Interviewer: The target is a bulb-type lectin domain-containing protein from Pentapetalae: MVLVDVSAQQPFHTTSQTYNNISLGSALTAQDDDTSWLSPSGEFAFGFQKIGNDGGFILAIWFNKIPERSIVWSANGNNLVQKGSTVELTADGQFMLNDIANGTQMFIAEQAAATGVAYAAMLDSGNFVLANRNSTNLWESFNHPTDTILPT

The starting binder is an antibody Fv: VH: QVQLVQSGGGVVQPRRSLRLSCAASGFTFSDYGMHWVRQAPGKGLEWVAVIWADGSRKYYADSVKGRFTVSRDNSKNTLYLQMNSLRAEDTSVYYCARATLEKDPDGHYKSGLGTWGQGTLVTVSS VL: QPVLTQPPSASGSPGQRVTISCSGSSSNIGRELVNWYQQLPGTAPKLLIYSNNNRLSGVPDRFSGSKSGTSASLAISGLQSEDEAVYYCAAGDSSLNRPIVFGGGTKLTVL

The predicted pose of the binder on its target:
Amino acid sequence: MVLVDVSAQQPFHTTSQTYNNISLGSALTAQDDDTSWLSPSGEFAFGFQKIGNDGGFILAIWFNKIPERSIVWSANGNNLVQKGSTVELTADGQFMLNDIANGTQMFIAEQAAATGVAYAAMLDSGNFVLANRNSTNLWESFNHPTDTILPT
Amino acid sequence: QVQLVQSGGGVVQPRRSLRLSCAASGFTFSDYGMHWVRQAPGKGLEWVAVIWADGSRKYYADSVKGRFTVSRDNSKNTLYLQMNSLRAEDTSVYYCARATLEKDPDGHYKSGLGTWGQGTLVTVSS
Amino acid sequence: QPVLTQPPSASGSPGQRVTISCSGSSSNIGRELVNWYQQLPGTAPKLLIYSNNNRLSGVPDRFSGSKSGTSASLAISGLQSEDEAVYYCAAGDSSLNRPIVFGGGTKLTVL
């Protein structure tokens, strides 16, 4: 027998957002607590992961629902960045790693791929993409595999 | 005003040591990566070393690795370069410089080595 | 032997346009943003152009930077006598385990 609470009101309707599109102007900062962009299911994360105790960060994609947080892709390989470094999707669609210790900026995606970028997304396939407003991929991590042996 | 004031240069004999100092003022020193860049007489700029803002990592040019040590004392706002086993080819003006990566109000990053010390001449003479 | 290649000298008359080239590779200019430094005689270098084409505050509009592929360029239009200096390009380089590499420098003479 199911009890029905007659005082219940129809909850305020919220459309569940099933996509985690990253808008132009978005950024993440390398900091002690994890900051990341999640795939819709939460299975994958794109962001900074601290490596060891010496204050270095890798910009990576990892399995987010296992305690090991095993890395499957990296933008910067073994060239770690300092706390306070950022990754950003600029207002003009460029995807940049900003290295605070050196005062340098590196393209993650080729500059030509930035033409027409409307958003980025971390996908449940494990692919990170830059896409135009028609959802055509202009750049994707699957086409740029890491040549470094990743942690198991 | 953001300022880097250097000291500690001079003439030294080969295989001797020298320590350079770079005193910082006008900014939060512990927030910034610091670099050493040198320039041999009549020559171009050569990157020498970097130390991260908290001192946790250091990197060196191959030409000085194992001989030079960069360090910092964030409580004294001072950057150091310890130069051991000096050679004639180390003769240069040595500059300290602050790495800058700051977003301006227009959304553009101001980047690069934005503040330089006045330079310190080191002459290694036999 | 600088990693980034610049012509050792350039010259122009007042009012003319001069372009200074900087040639690199896919591990530096091809992937990294380029900075330009000006060194007046007897002084420390100073940052002139950052992130390929952004002028530092107080730098005249007649200075412009650009980048194409693995090469960068500094253009100076309306050349003036105070522009006489050495100009260096710089970028990060992921293959040389160096945070910053410099060009060899270009000495600009105003005739």

Where do they meet?

Designer: Mainly along the target's Met96 to Phe107, two strands joined by a loop, with further contacts around Asp54, Leu80 to Gln82, Thr86 and Glu88. Both the structures and the binding outcomes judged from them are computed, not measured. H: and L: mark the binder's heavy and light chains, each numbered sequentially, and unprefixed residues are the target's. Each mutant is compared with the template, the best design so far.

Interviewer: H:Trp52 rests against Gly56, Leu80, Val81, Gln82 and Ala101, and H:Gly112 shares a backbone hydrogen bond with Gly103. Does isoleucine in place of H:Trp52, with leucine in place of H:Gly112, make the binder less effective?

Designer: Yes, far less effective in the prediction. No reliable bound arrangement emerges. Isoleucine may cover too little surface, or leucine may crowd the backbone pairing, but the pair doesn't separate these.

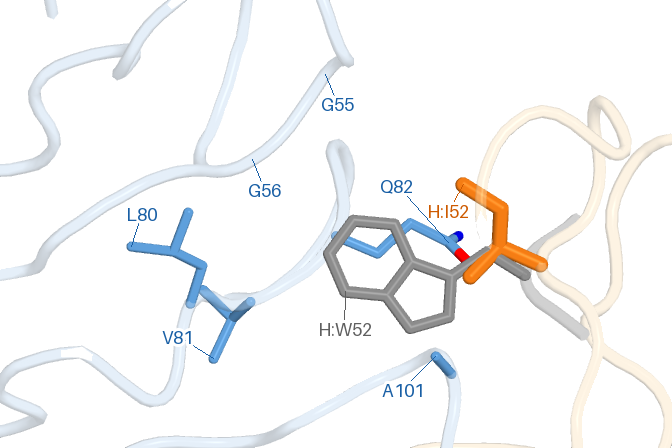
Isoleucine in place of H:Trp52, laid onto the template's pose near Leu80, Gln82 and Ala101, with the old side chain gray, the new orange and target residues blue. Throughout, dashed lines are the polar contacts of just the one model drawn; only those that persist from model to model count as bonds in the text.

Interviewer: H:Tyr109 hydrogen-bonds to Thr86 and lies against Glu88 and Asn98, while L:Gly92 grazes Thr104. Tell me plainly whether arginine in place of H:Tyr109, with serine in place of L:Gly92, helps or harms.

Designer: It harms predicted binding. Arginine forms a salt bridge with Glu88 and touches Asn98 and Gln105, but loses the Thr86 bond; serine still only brushes Thr104. A flat ring may suit these strands better than a flexible charge, though serine could share the blame.

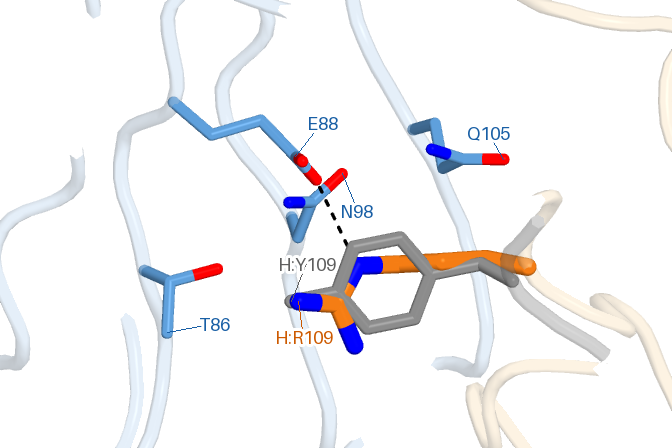
Arginine in place of H:Tyr109, with Thr86, Glu88, Asn98 and Gln105.

Interviewer: H:Val50 only just reaches Ala101 and Asn102. Does leucine in its place weaken or strengthen binding?

Designer: Neither; predicted binding is about steady, so valine stays. The longer leucine settles against both residues, and H:His35 gains a hydrogen bond to the Asn102 backbone. However, H:Lys103 loses its salt bridge to Glu88 and H:Tyr109 its bond to Thr86, so the changes may cancel.

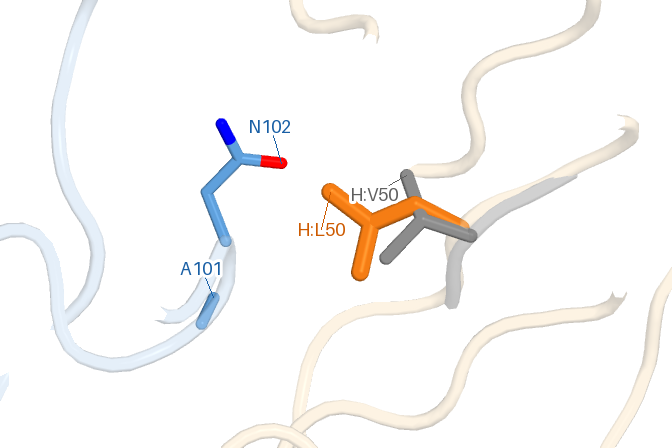
Leucine in place of H:Val50, beside Ala101 and Asn102.

Interviewer: H:Arg57 has a salt bridge with Asp54, and L:Pro99 leans on Asn102. Would tryptophan in place of H:Arg57 and glutamate in place of L:Pro99 help or hurt?

Designer: Neither, really, as modelled, and neither is kept. Tryptophan lies against Asp54 and Leu80, while glutamate hardly meets Asn102. L:Arg98 gains a salt bridge to Asp99 and bonds to Asn102 through its backbone. These new contacts perhaps offset the lost ones.

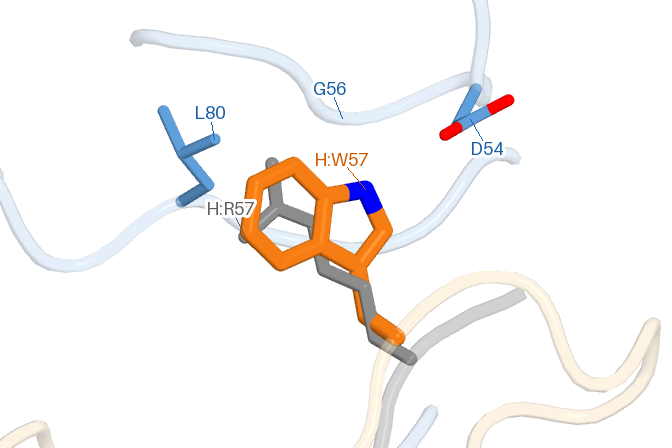
Tryptophan in place of H:Arg57, with Asp54, Gly56 and Leu80.

Interviewer: I'm thinking about glutamate in place of H:Gly33, which lightly touches Ala101. Worth it?

Designer: Probably not; binding is predicted to fall sharply. The complex is too uncertain to read contacts from. Glycine has no side chain, so it probably lets the target's loop come closer than a long, charged residue allows.

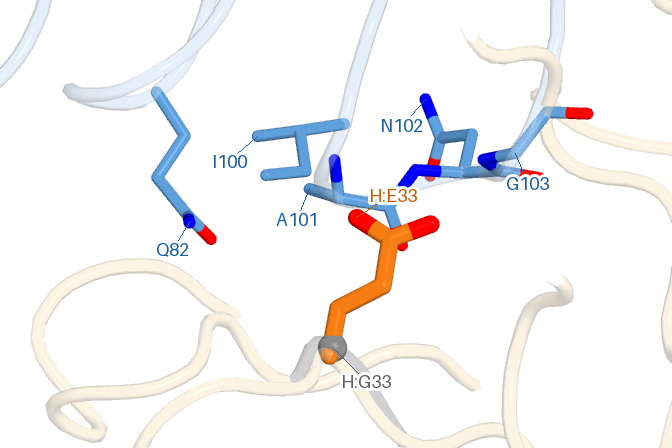
Glutamate in place of H:Gly33, laid onto the template's pose near Gln82, Ile100 and Ala101.

Interviewer: Back to the glycines that bond to Gly103 and graze Thr104. Does proline in place of H:Gly112, with tryptophan in place of L:Gly92, make the binder less effective?

Designer: Yes, much less effective by prediction, with no dependable placement on the target. Proline restricts the backbone and lacks an amide hydrogen, which could disrupt the Gly103 pairing, and tryptophan may not fit. Either could be responsible.

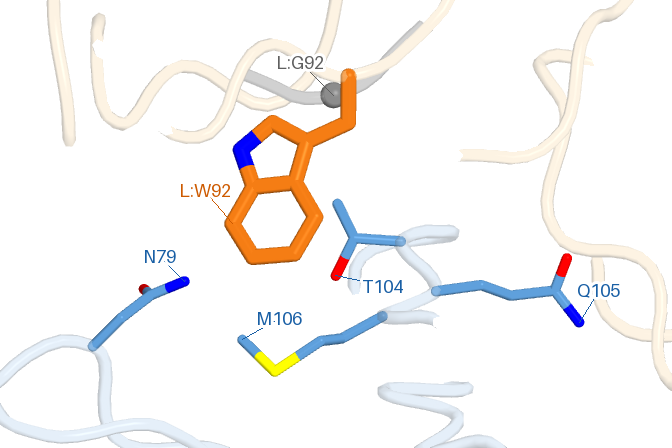
Tryptophan in place of L:Gly92, with Asn79, Thr104, Gln105 and Met106.

Interviewer: H:Leu101 nestles against Asn98, Asp99, Ile100 and Gln105. Plainly, does threonine in its place help or harm?

Designer: It harms predicted binding greatly. Threonine keeps only Ile100, and H:Tyr109 loses its bond to Thr86. A short, polar side chain that branches next to the backbone seems unable to fill this space.

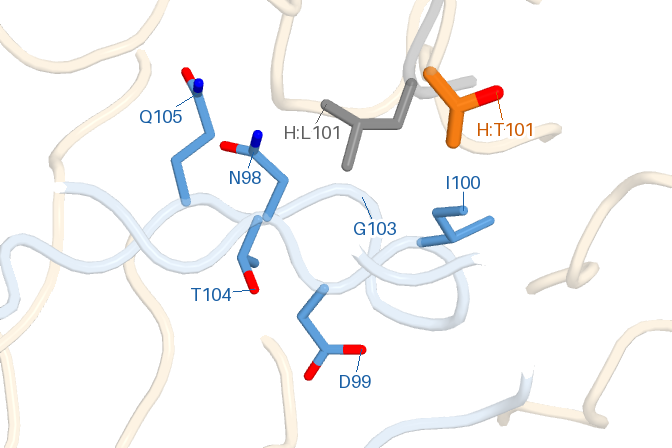
Threonine in place of H:Leu101, with Asn98, Asp99, Ile100 and Gln105.

Interviewer: Does arginine in place of H:Trp52, the ring spanning the Gly56, Leu80 and Ala101 loops, weaken or strengthen binding?

Designer: It weakens computed binding severely, leaving no trustworthy complex. Arginine is large too, so size alone seems insufficient. This patch probably prefers a broad, mostly nonpolar face.

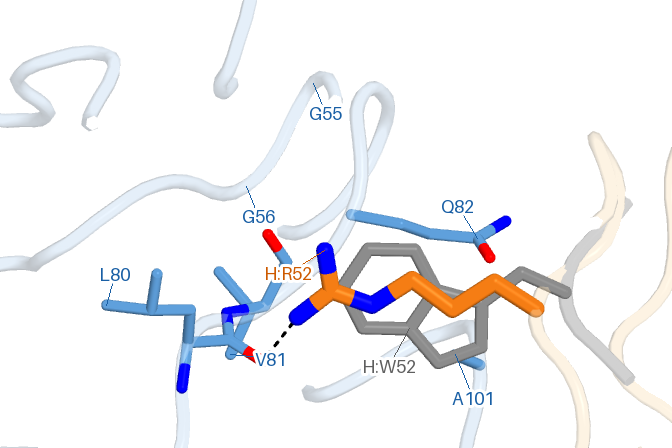
Arginine in place of H:Trp52, with Gly56, Leu80, Val81, Gln82 and Ala101.

Interviewer: H:Val50 skims Ala101 and Asn102, and L:Glu32 rests on Met106. Would phenylalanine in place of H:Val50 and valine in place of L:Glu32 help or hurt?

Designer: Hurt, and badly, the prediction says. Phenylalanine presses on Ala101 and Asn102 and valine keeps Met106, but H:His35 loses its hydrogen bond to the Ala101 backbone. The rigid ring may displace a loop that accommodates leucine, although valine's part is unknown.

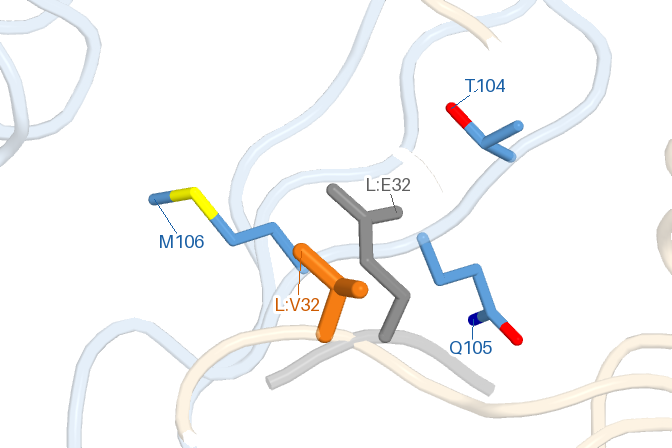
Valine in place of L:Glu32, with Thr104, Gln105 and Met106.

Interviewer: What about phenylalanine in place of H:Leu101, which touches Asn98 through Ile100 and Gln105, with tyrosine in place of L:Glu32, on Met106? Worth it?

Designer: Probably, yes. A gain in binding is predicted, and both mutations enter the template. Phenylalanine contacts just Asn98 and Ile100, while tyrosine covers Thr104 as well as Met106. The H:Lys103 salt bridge to Glu88 and the H:Tyr109 bond to Thr86 disappear. Aromatic faces may fit well over these strands, but neither mutation can take the credit alone.

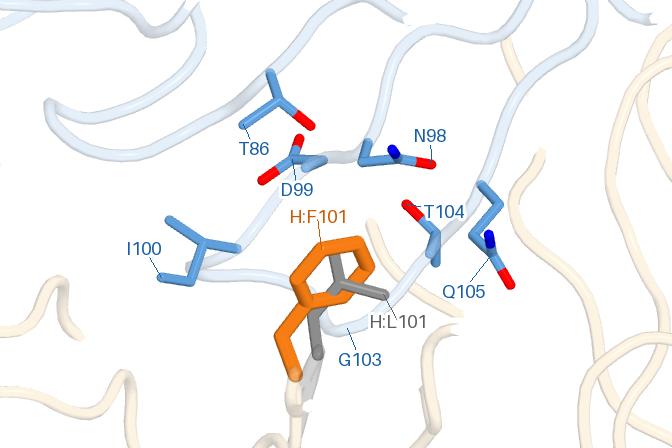
Phenylalanine in place of H:Leu101, with Asn98, Asp99, Ile100 and Gln105.

Interviewer: H:Gly33 brushes Ala101, and L:Tyr32 now covers Thr104 and Met106. Does asparagine in place of H:Gly33, with glycine in place of L:Tyr32, make the binder less effective?

Designer: Yes, it's expected to be far less effective, and where it sits becomes uncertain. The pair adds bulk where room seems scarce and removes a packing ring; either might be costly.

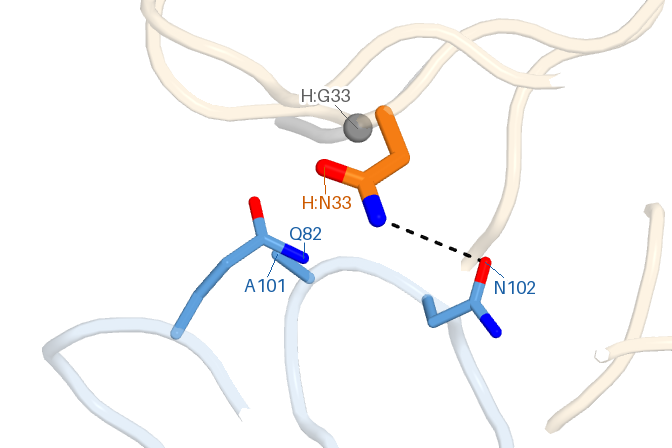
Asparagine in place of H:Gly33, with Gln82, Ala101 and Asn102.

Interviewer: H:Trp52 still touches Gly56, Leu80 through Gln82, and Ala101. Tell me plainly whether glycine in its place helps or harms.

Designer: It harms modelled binding greatly. Only faint contact with Gln82 and Ala101 remains, and H:Ser56 stops packing against Asp54. H:Arg57 reaches Leu80 and H:His35 bonds to the Asn102 backbone, but these apparently can't replace the ring that bridges the loops.

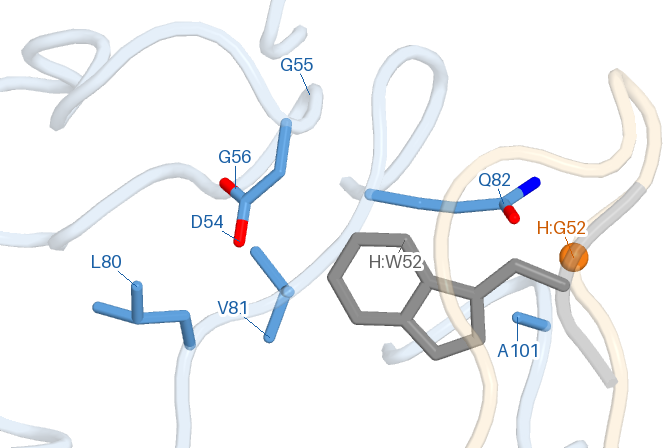
Glycine in place of H:Trp52, with Asp54, Leu80, Gln82 and Ala101.

Interviewer: Does phenylalanine in place of H:Gly33, at the edge of Ala101, weaken or strengthen binding?

Designer: It weakens predicted binding sharply. The ring meets Gln82 and Ala101, but the H:Ala53 backbone loses its hydrogen bond to Gln82, H:Ser56 loses its packing against Asp54, and H:Tyr109 trades Glu88 for Gln105. As with glutamate, the likely trouble is space: a side chain here can add contacts while pushing its neighbours out of position.

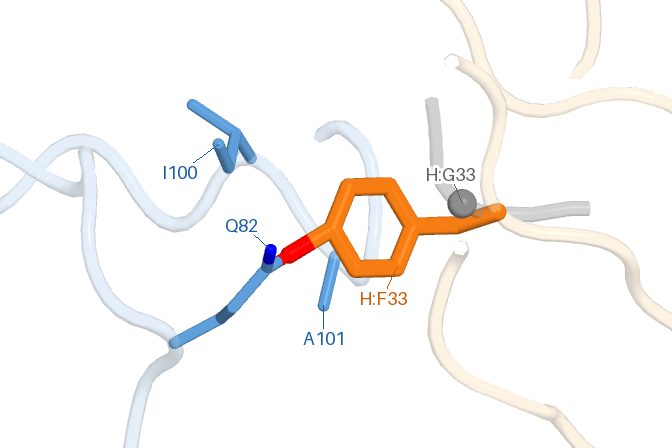
Phenylalanine in place of H:Gly33, with Gln82, Ile100 and Ala101.

Interviewer: L:Arg98 makes no lasting contact with the target in this template. Would asparagine in its place help or hurt?

Designer: Help, according to the prediction, so it joins the template. Asparagine has no consistent partner on the target either, so the contacts don't explain the gain. An indirect effect on the binder's loop is possible.

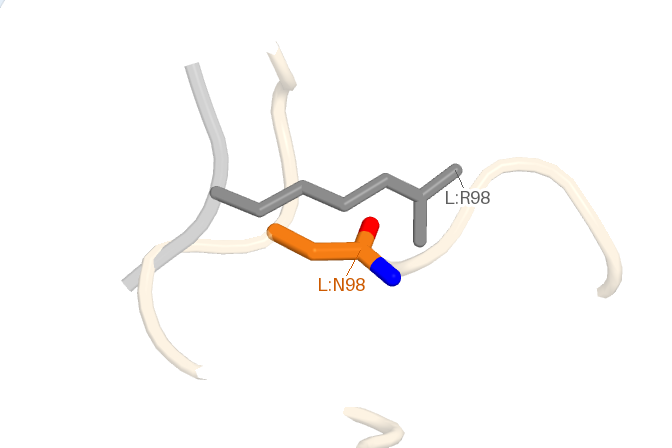
Asparagine in place of L:Arg98, with no target residue near enough to draw.

Interviewer: H:Phe101 now sits on Ile100, and H:Tyr109 on Glu88 and Asn98. I'm thinking about isoleucine in place of H:Phe101 and arginine in place of H:Tyr109. Worth it?

Designer: Probably not; a large fall in binding is predicted. Isoleucine holds no regular contact, and arginine only grazes Ile100. Among other shifts, H:Thr100 meets Ile100 and H:Ser111 meets Thr104, while H:Ala99 leaves Asn102 and L:Ser94 loses its backbone bond to Asn79. Isoleucine branches early, like threonine, and may be the wrong shape, but arginine remains a suspect too.

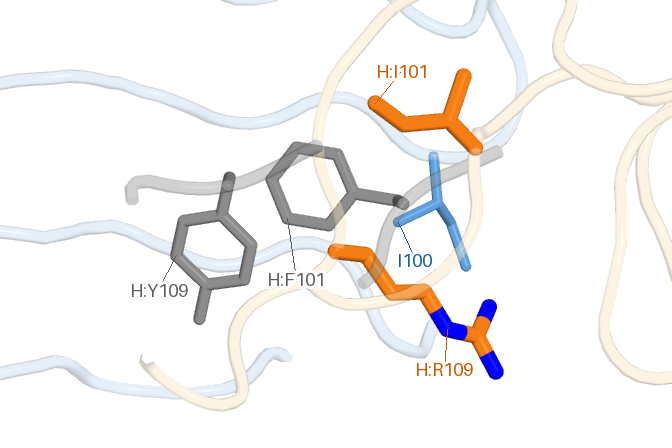
Arginine in place of H:Tyr109 and isoleucine in place of H:Phe101, near Ile100, with the template laid onto the new pose.

Interviewer: L:Arg31 lies along Met106 and shares a backbone hydrogen bond with Phe107. Does glutamate in its place make the binder less effective?

Designer: Yes, far less effective as computed. The backbone bond survives, but the Met106 contact goes. Arginine's long hydrocarbon stem probably gives methionine a surface that the shorter glutamate can't, and the reversed charge may also matter.

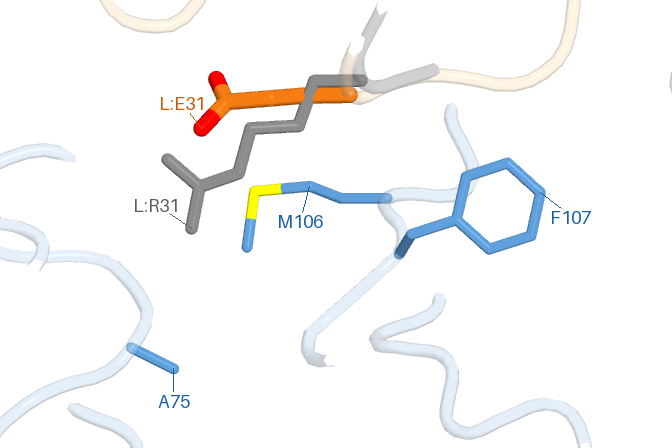
Glutamate in place of L:Arg31, with Ala75, Met106 and Phe107.

Interviewer: Which design comes out best overall?

Designer: The one with phenylalanine in place of H:Leu101, tyrosine in place of L:Glu32 and asparagine in place of L:Arg98. It is predicted to bind better than the start, with a confidently modelled interface. Its sequence is: VH: QVQLVQSGGGVVQPRRSLRLSCAASGFTFSDYGMHWVRQAPGKGLEWVAVIWADGSRKYYADSVKGRFTVSRDNSKNTLYLQMNSLRAEDTSVYYCARATFEKDPDGHYKSGLGTWGQGTLVTVSS VL: QPVLTQPPSASGSPGQRVTISCSGSSSNIGRYLVNWYQQLPGTAPKLLIYSNNNRLSGVPDRFSGSKSGTSASLAISGLQSEDEAVYYCAAGDSSLNNPIVFGGGTKLTVL

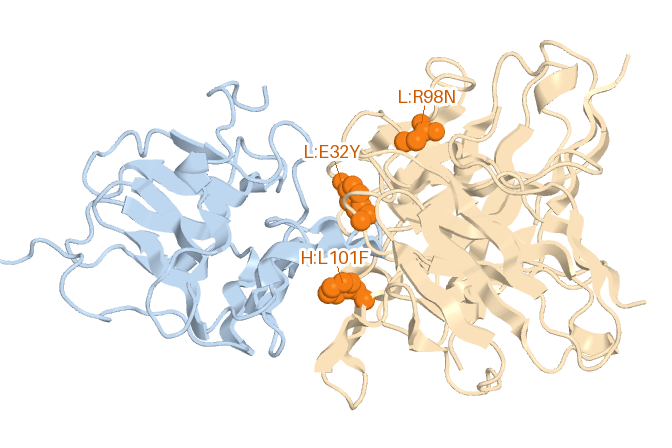
The whole final complex, with the target pale blue, the binder pale orange and side chains that differ from the start as orange spheres.

Interviewer: So what does this target want from a binder?

Designer: The predictions favor broad side chains around a closely fitted Ala101 loop. They most clearly support H:Trp52 bridging the target's loops, H:Gly33 leaving room, and the long L:Arg31 beside Met106. They also favor H:Phe101 on Ile100 and L:Tyr32 over Thr104 and Met106, as a pair, and L:Asn98 for reasons unclear.

The best model keeps the ring of H:Tyr109 on Glu88 and Asn98, plus hydrogen bonds involving backbone: H:His35 to Ala101, H:Ala53 to Gln82, H:Gly112 to Gly103, L:Leu33 to Gln105 and L:Arg31 to Phe107. Salt bridges to Glu88 and Asp54 look more negotiable.

The predictions argue against replacing H:Trp52, adding a side chain at H:Gly33, putting threonine at H:101 or making L:Arg31 acidic. With less certainty, because the mutations come in pairs, they also disfavor isoleucine at H:101, arginine at H:109, a ring at H:50, and added bulk at H:Gly112 or L:Gly92.